Client: What is the starting design, and how does it sit on its target?

The target, a DUF1905 domain-containing protein from Nocardioides: MESAAAGGEPDGGGTWEFEAEPWPYETGSWVFVTLPEDVDEEVRLLSGPRRGFGSVRVEVSCGSSTWSTSVFPSADGFVLPLKAAVRRAELLEVGSPARFTLRLL

The starting nanobody: EVQLVESGGGLVQPGGSLRLSCTASGMTSGIIAMGWYRQAPGNQRELAATIILFGYTKYADSVKGRFTISRDKNTVYLQMNSLKPEDTAVYYCHLNRQTPDGEFYDYWGQGTQVTVSS

Predicted complex (target, then binder):
Amino acid sequence: MESAAAGGEPDGGGTWEFEAEPWPYETGSWVFVTLPEDVDEEVRLLSGPRRGFGSVRVEVSCGSSTWSTSVFPSADGFVLPLKAAVRRAELLEVGSPARFTLRLL
Amino acid sequence: EVQLVESGGGLVQPGGSLRLSCTASGMTSGIIAMGWYRQAPGNQRELAATIILFGYTKYADSVKGRFTISRDKNTVYLQMNSLKPEDTAVYYCHLNRQTPDGEFYDYWGQGTQVTVSS
């Protein structure tokens, strides 16, 4: 039996849970996941008007880690950077899918 | 920290071309985006062109087809062709980067004047 308290969408923003596979960029010094198409579309819809190059501030959870970052536009949709400290703490590996929760800030 | 050095601005006749360059030095790991914003007198600063991770580019509608952005390591270039008086502005180099601790920072150059006039 799940508590129904505050488990719904936060006011003024959306929350999504998804599975994604980390991938490396530029010799592996950067590691990203790509938002699934449906999440990407909803983030674009709900993030409102953008200024600058189009990044969107988000809070992300994976395992026991929660952190703030931005997702960035690419040809394949928004990409989410995975900082080294989180990768170490949550044992995130290139090529191994992991589950993320993403919330608009 | 990060220093941005711009060059290539100046005075040009309508229809002319200019090439801007901007080189980043200092702590330049983690660059997310490099590009130019511009500000004409009486206006807000607006994006002109930027190149983002993975070579993705974004242009203002008013410059699309005339301006081309490219990047080589820590240097970004803006080729500006078919310049119009409406392109007259101070062009500011912009760099966004992520630090190893996951923080994002924006850096700005001092600006270079581009004037398109007869």

Consultant: Its binding loop CDR2 lies against the target's aromatic strand residues, while all three CDRs surround the target's loop residue Phe53. Numbering is sequential along each chain. Structures and binding changes here are computed predictions, unconfirmed by measurement. Each trial mutates the baseline, meaning the best nanobody so far.

Client: By your estimate, do glutamine in place of Gly30 and glycine in place of Leu53 strengthen, weaken or preserve binding?

Consultant: Weaken it greatly, by this estimate, with no reliable pose. Gly30 in CDR1 only grazes the target, but Leu53 in CDR2 rests against target Tyr25, Trp30 and Phe32. Glycine plausibly leaves that greasy patch uncovered, though either mutation could be responsible.

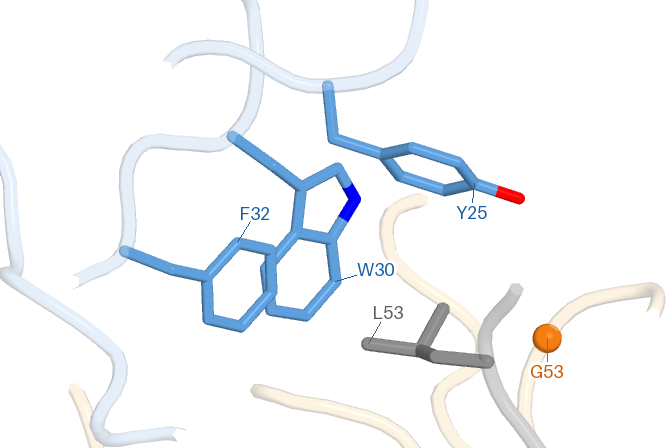
Glycine in place of Leu53, overlaid on the earlier pose near target Tyr25, Trp30 and Phe32, with the old side chain gray, the new orange and target residues blue. Each close-up shows one of several predicted models, with close polar atoms joined by dashes; the text follows the consensus of the predictions, so the two can differ.

Client: Stronger or weaker with methionine in place of Ala33, phenylalanine in place of Thr50 and tryptophan in place of Gln98?

Consultant: Weaker, as predicted. CDR3's tryptophan adds target Trp30 and Lys83 to glutamine's Pro81 contact. Positions 33 and 50 still touch target Phe53, but binder Ile32 and Ile52 lose it, suggesting crowding around that ring.

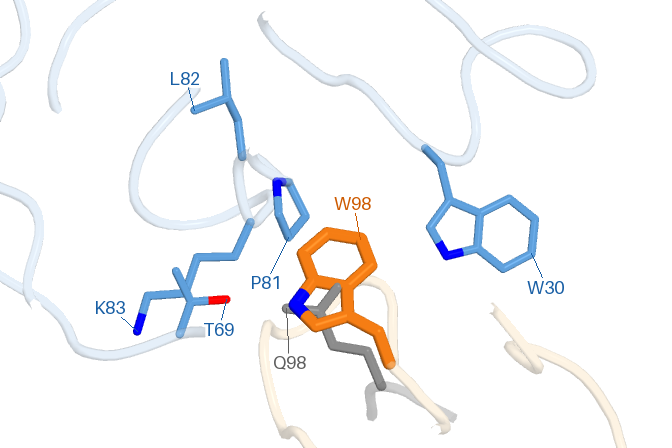
Tryptophan in place of Gln98, near target Trp30, Pro81 and Lys83.

Client: What's the verdict on threonine in place of Ile52, arginine in place of Tyr56 and alanine in place of Gly102?

Consultant: Very unfavorable: much weaker predicted binding, and no dependable pose. In the baseline's CDR2, Ile52 meets target Phe53 and Tyr56 covers target Pro73, Ser74 and Ala75; CDR3's Gly102 is peripheral. More polar side chains may suit those CDR2 contacts poorly.

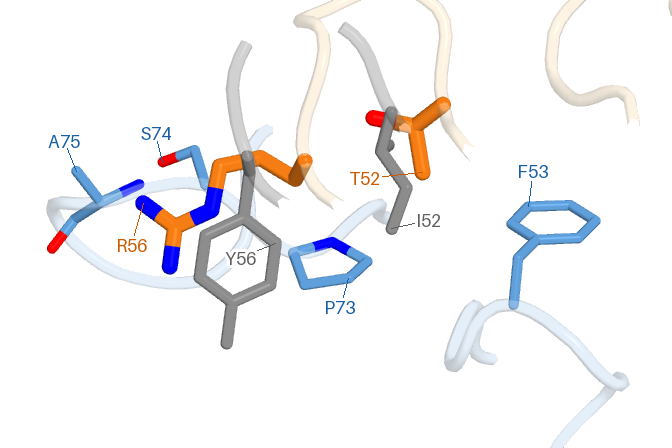
Arginine in place of Tyr56 and threonine in place of Ile52, near target Phe53 and Pro73.

Client: How would you estimate binding with leucine in place of Gly30, glutamine in place of Phe54 and aspartate in place of Tyr56?

Consultant: Far weaker, by this estimate, without a credible pose. CDR2's Phe54 normally nestles among target Trp23, Tyr25, Phe32 and Val79. Exchanging two rings for polar groups probably sacrifices much hydrophobic packing.

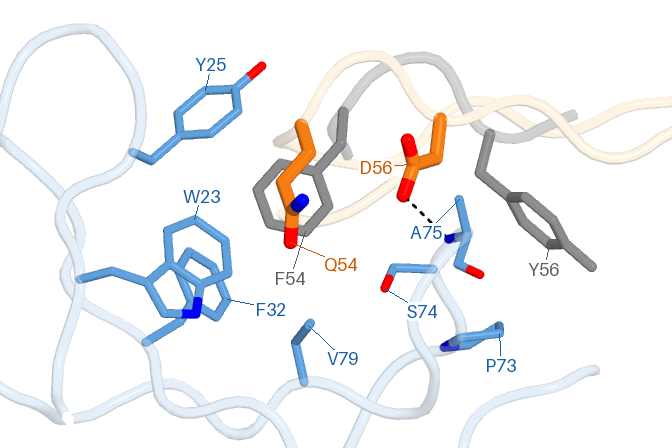
Glutamine in place of Phe54 and aspartate in place of Tyr56, near target Trp23, Tyr25 and Pro73.

Client: Pick a word for leucine in place of Ile31, phenylalanine in place of Leu53 and glutamate in place of Asn96: stronger or weaker?

Consultant: Weaker, far weaker in the prediction, and the pose is uncertain. CDR1's Ile31 only brushes the target. A ring may overfill leucine's space, or glutamate may put charge where CDR3's Asn96 meets target Phe53.

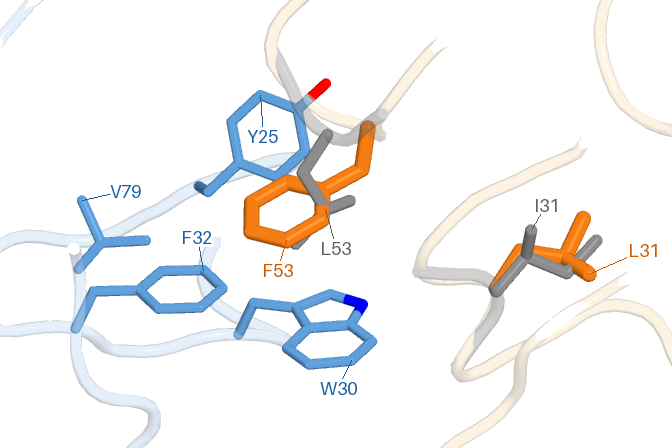
Phenylalanine in place of Leu53 and leucine in place of Ile31, overlaid on the earlier pose near target Tyr25 and Trp30.

Client: And the verdict on histidine in place of Tyr56?

Consultant: Unfavorable: weaker predicted binding. Tyrosine spans target Pro73, Ser74 and Ala75, whereas histidine just skims Pro73, and binder Ile32 and Lys58 also lose contacts. The smaller, more polar ring apparently covers this loop less well.

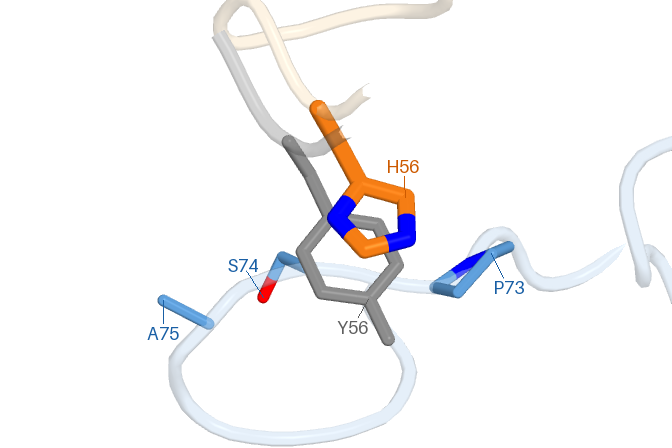
Histidine in place of Tyr56, near target Pro73, Ser74 and Ala75.

Client: Do methionine in place of Phe54 and proline in place of Tyr56 strengthen, weaken or preserve binding?

Consultant: Weaken it sharply, by this estimate; no trustworthy pose emerges. Methionine is greasy but lacks a flat face for the target's aromatic cluster, and proline may distort CDR2.

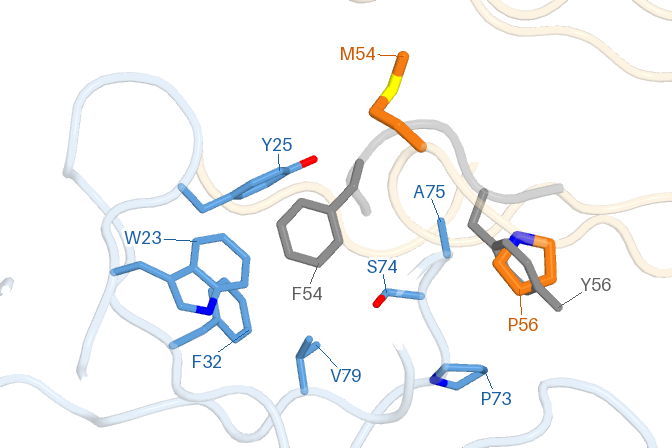
Methionine in place of Phe54 and proline in place of Tyr56, near target Trp23, Phe32 and Pro73.

Client: Stronger or weaker with phenylalanine in place of Ile52?

Consultant: Stronger, as modelled, so this becomes the baseline. Isoleucine touches only target Phe53; the ring also reaches target Gly54, Phe72 and Pro73. That wider coverage seems to outweigh binder Ile32 losing target Phe53.

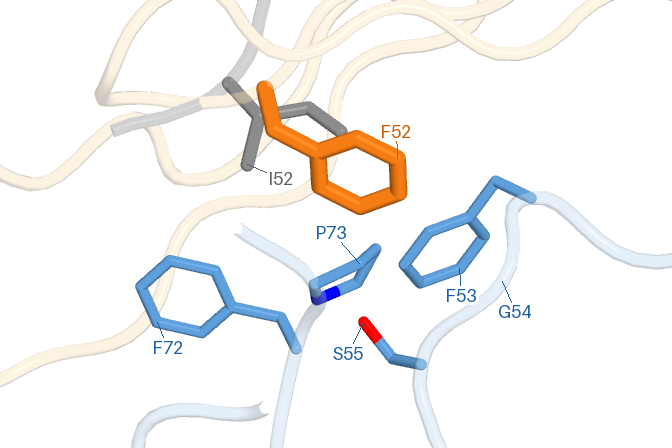
Phenylalanine in place of Ile52, near target Phe53, Gly54, Phe72 and Pro73.

Client: What's the verdict on serine in place of Gly30 and serine in place of Asp106?

Consultant: Unfavorable: binding is predicted to weaken. Ser30 settles against target Trp30, and binder Gln98 gains a hydrogen bond to target Thr69, while CDR3's position 106 loses only a faint touch on target Phe53. These contacts don't explain the decline.

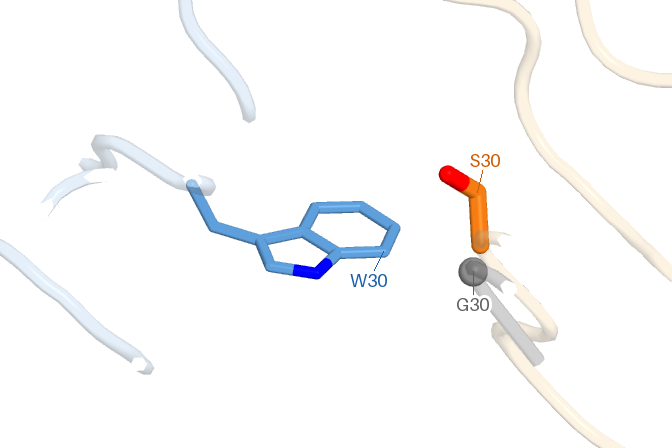
Serine in place of Gly30, near target Trp30.

Client: What's your estimate for leucine in place of Ile32 and alanine in place of Phe52?

Consultant: They weaken binding, by this estimate. In CDR1, leucine keeps isoleucine's contacts with target Trp30 and Phe72. Alanine retains only target Phe53 and is probably too small, despite a new salt bridge between binder Arg71 and target Glu26.

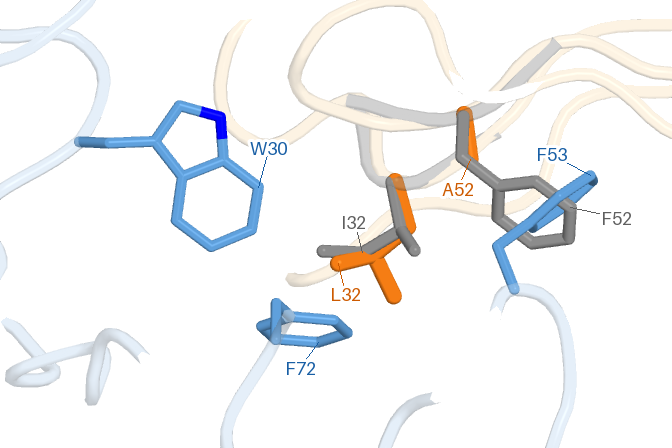
Alanine in place of Phe52 and leucine in place of Ile32, near target Trp30, Phe53 and Phe72, with the old binder overlaid on the new pose.

Client: Stronger or weaker with valine in place of Phe52 and isoleucine in place of Thr99?

Consultant: Stronger in the prediction, and both join the baseline. Valine gives up target Gly54 and Pro73 but holds Phe53 and Phe72. Binder Ile32 regains target Phe53, and binder Lys58 hydrogen-bonds to target Gly52's backbone, so a compact side chain may let its neighbors settle. CDR3's Ile99 has no lasting contact.

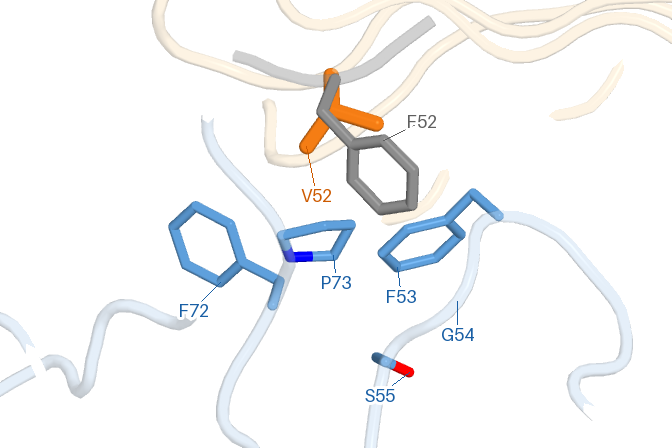
Valine in place of Phe52, near target Phe53 and Phe72.

Client: Your verdict on isoleucine in place of Gly55?

Consultant: Very unfavorable: much weaker predicted binding. Isoleucine reaches target Tyr25 from a previously idle CDR2 position, but binder Val52 and Leu53 lose target Phe72, and binder Phe54 loses target Trp23. The loop may need glycine's flexibility.

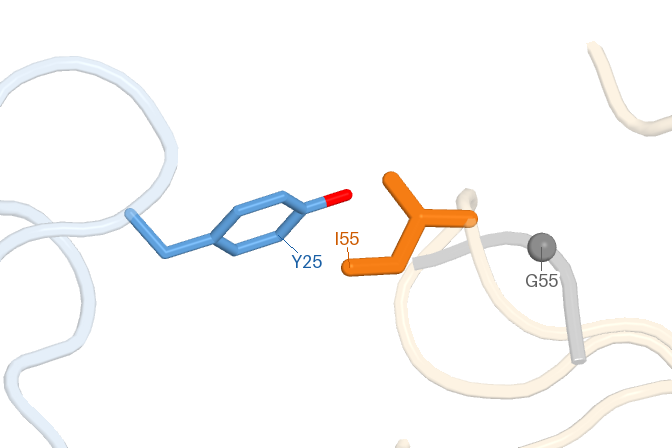
Isoleucine in place of Gly55, near target Tyr25.

Client: Do tryptophan in place of Gln98 and leucine in place of Phe104 strengthen, weaken or preserve binding?

Consultant: Weaken it greatly, by this estimate. Tryptophan spreads over target Trp30, Pro81, Leu82 and Lys83, while leucine trades target Thr69 for Phe72. Binder residues 52 to 54 all lose target Phe72, so these CDR3 mutations may displace CDR2.

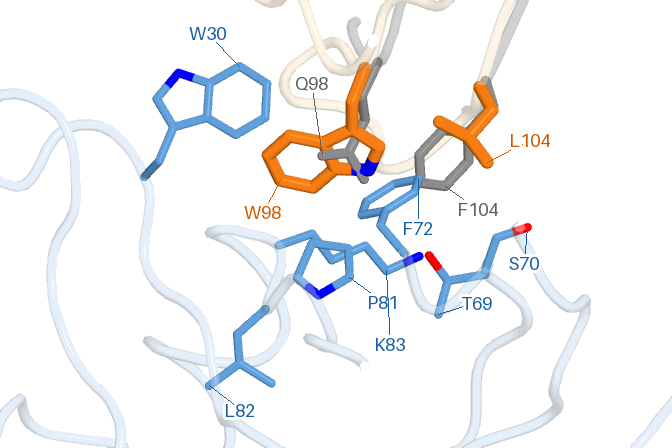
Tryptophan in place of Gln98 and leucine in place of Phe104, near target Trp30, Phe72 and Pro81.

Client: Stronger or weaker with leucine in place of Phe54 and isoleucine in place of Tyr56?

Consultant: Much weaker, as computed. Leucine keeps most of phenylalanine's partners but loses target Phe72, and isoleucine slips from target Pro73 toward Ala75. Hydrophobicity alone seems insufficient; ring shape probably matters at one or both positions.

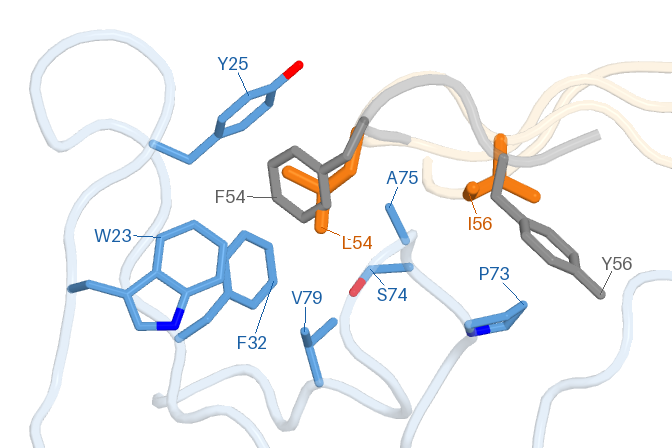
Leucine in place of Phe54 and isoleucine in place of Tyr56, near target Trp23, Phe32 and Ser74.

Client: What's the verdict on tyrosine in place of Thr50 and leucine in place of Tyr56?

Consultant: Very unfavorable, according to the prediction. Leucine keeps target Pro73 and Ser74, and CDR2's new Tyr50 hydrogen-bonds to target Phe53's backbone. However, binder Lys58 loses both target Gly52 and Phe53, perhaps pushed aside by the added bulk.

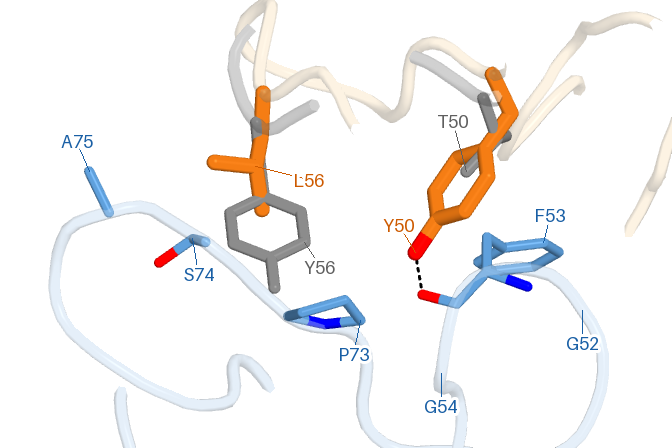
Leucine in place of Tyr56 and tyrosine in place of Thr50, near target Gly52, Phe53 and Pro73.

Client: What's your estimate for phenylalanine in place of Val52?

Consultant: It weakens binding greatly, by this estimate. The ring reaches target Gly54 and Pro73 but leaves target Phe53, as does binder Ile32. Phenylalanine beats isoleucine earlier, yet loses to valine with Ile99 present, suggesting that fit around target Phe53 matters more than reach here.

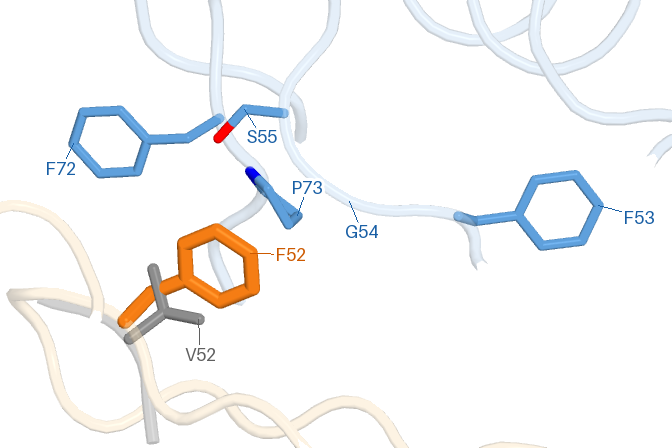
Phenylalanine in place of Val52, near target Phe53, Gly54 and Pro73.

Client: Stronger or weaker with arginine in place of Gly30, phenylalanine in place of Met34 and glutamate in place of Gln98?

Consultant: Stronger, as predicted, and all three enter the baseline. Arginine lies against target Trp30 and hydrogen-bonds to target Ser29's backbone. Glutamate exchanges target Pro81 for a hydrogen bond to target Trp30, and binder framework Tyr37 gains one to target Phe53's backbone. CDR1's position 34 stays off the interface. The new bonds may help, but no mutation is tested alone.

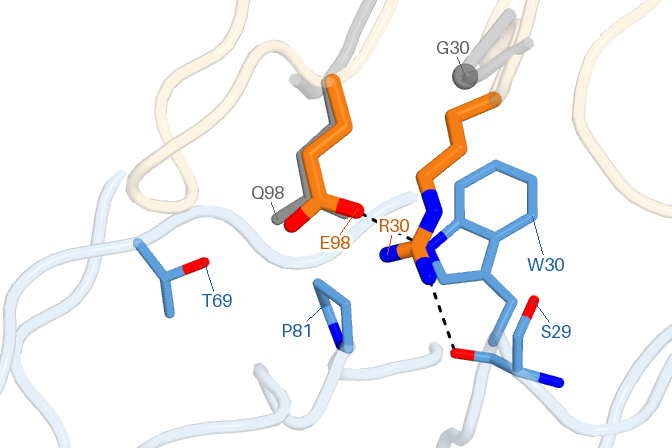
Glutamate in place of Gln98 and arginine in place of Gly30, near target Ser29 and Trp30.

Client: And the verdict on glycine in place of Asn96?

Consultant: Very unfavorable: far weaker predicted binding. Glycine hardly reaches target Phe53, and binder Ile32 and Val52 lose that ring too. Asparagine appears to form one wall of the pocket holding it.

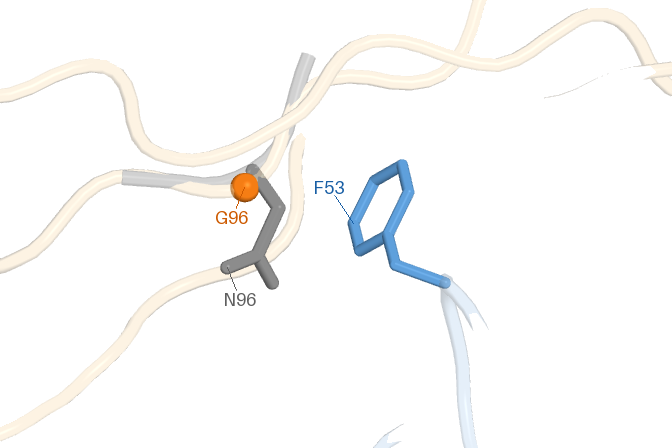
Glycine in place of Asn96, near target Phe53.

Client: Do threonine in place of Ile32 and aspartate in place of Phe54 strengthen, weaken or preserve binding?

Consultant: Weaken it severely, by this estimate. Threonine loses target Phe53. Aspartate keeps only target Tyr25, adding a backbone hydrogen bond but abandoning target Trp23, Phe32, Ser74 and Val79. A charge probably suits that hydrophobic cluster poorly.

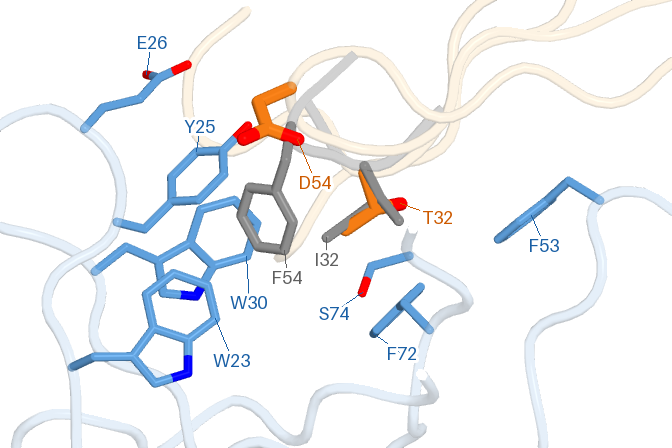
Aspartate in place of Phe54 and threonine in place of Ile32, near target Trp23, Tyr25 and Phe53.

Client: Which design is best overall?

Consultant: The one carrying Arg30, Phe34, Val52, Glu98 and Ile99. It is predicted to bind far better than the start, with a confidently modelled interface.

Its sequence: EVQLVESGGGLVQPGGSLRLSCTASGMTSRIIAFGWYRQAPGNQRELAATIVLFGYTKYADSVKGRFTISRDKNTVYLQMNSLKPEDTAVYYCHLNREIPDGEFYDYWGQGTQVTVSS

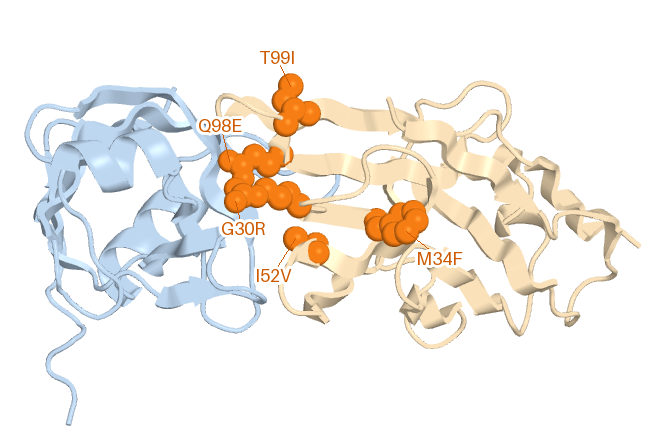
The final complex, with the target pale blue, the binder pale orange and side chains differing from the start as orange spheres.

Client: What does this target want from a binder?

Consultant: The predictions favor a snug pocket for target Phe53, lined by binder Ile32, Ala33, Tyr37, compact hydrophobic Val52, Lys58, His94 and Asn96. They favor Leu53 and aromatic Phe54 against the target's aromatic strands, flexible Gly55, and Tyr56's broad ring over target Pro73 to Ala75. Binder Phe104 covers the strand around target Ser70, while Arg30 and Glu98 offer hydrogen bonds around target Trp30.

With the caution that many mutations come in groups, the predictions argue against stripping the rings from binder positions 54 and 56, adding bulk at 50 or 55, putting tryptophan at 98, or emptying 96. Extra contacts at one position often fail to pay when its neighbors lose theirs.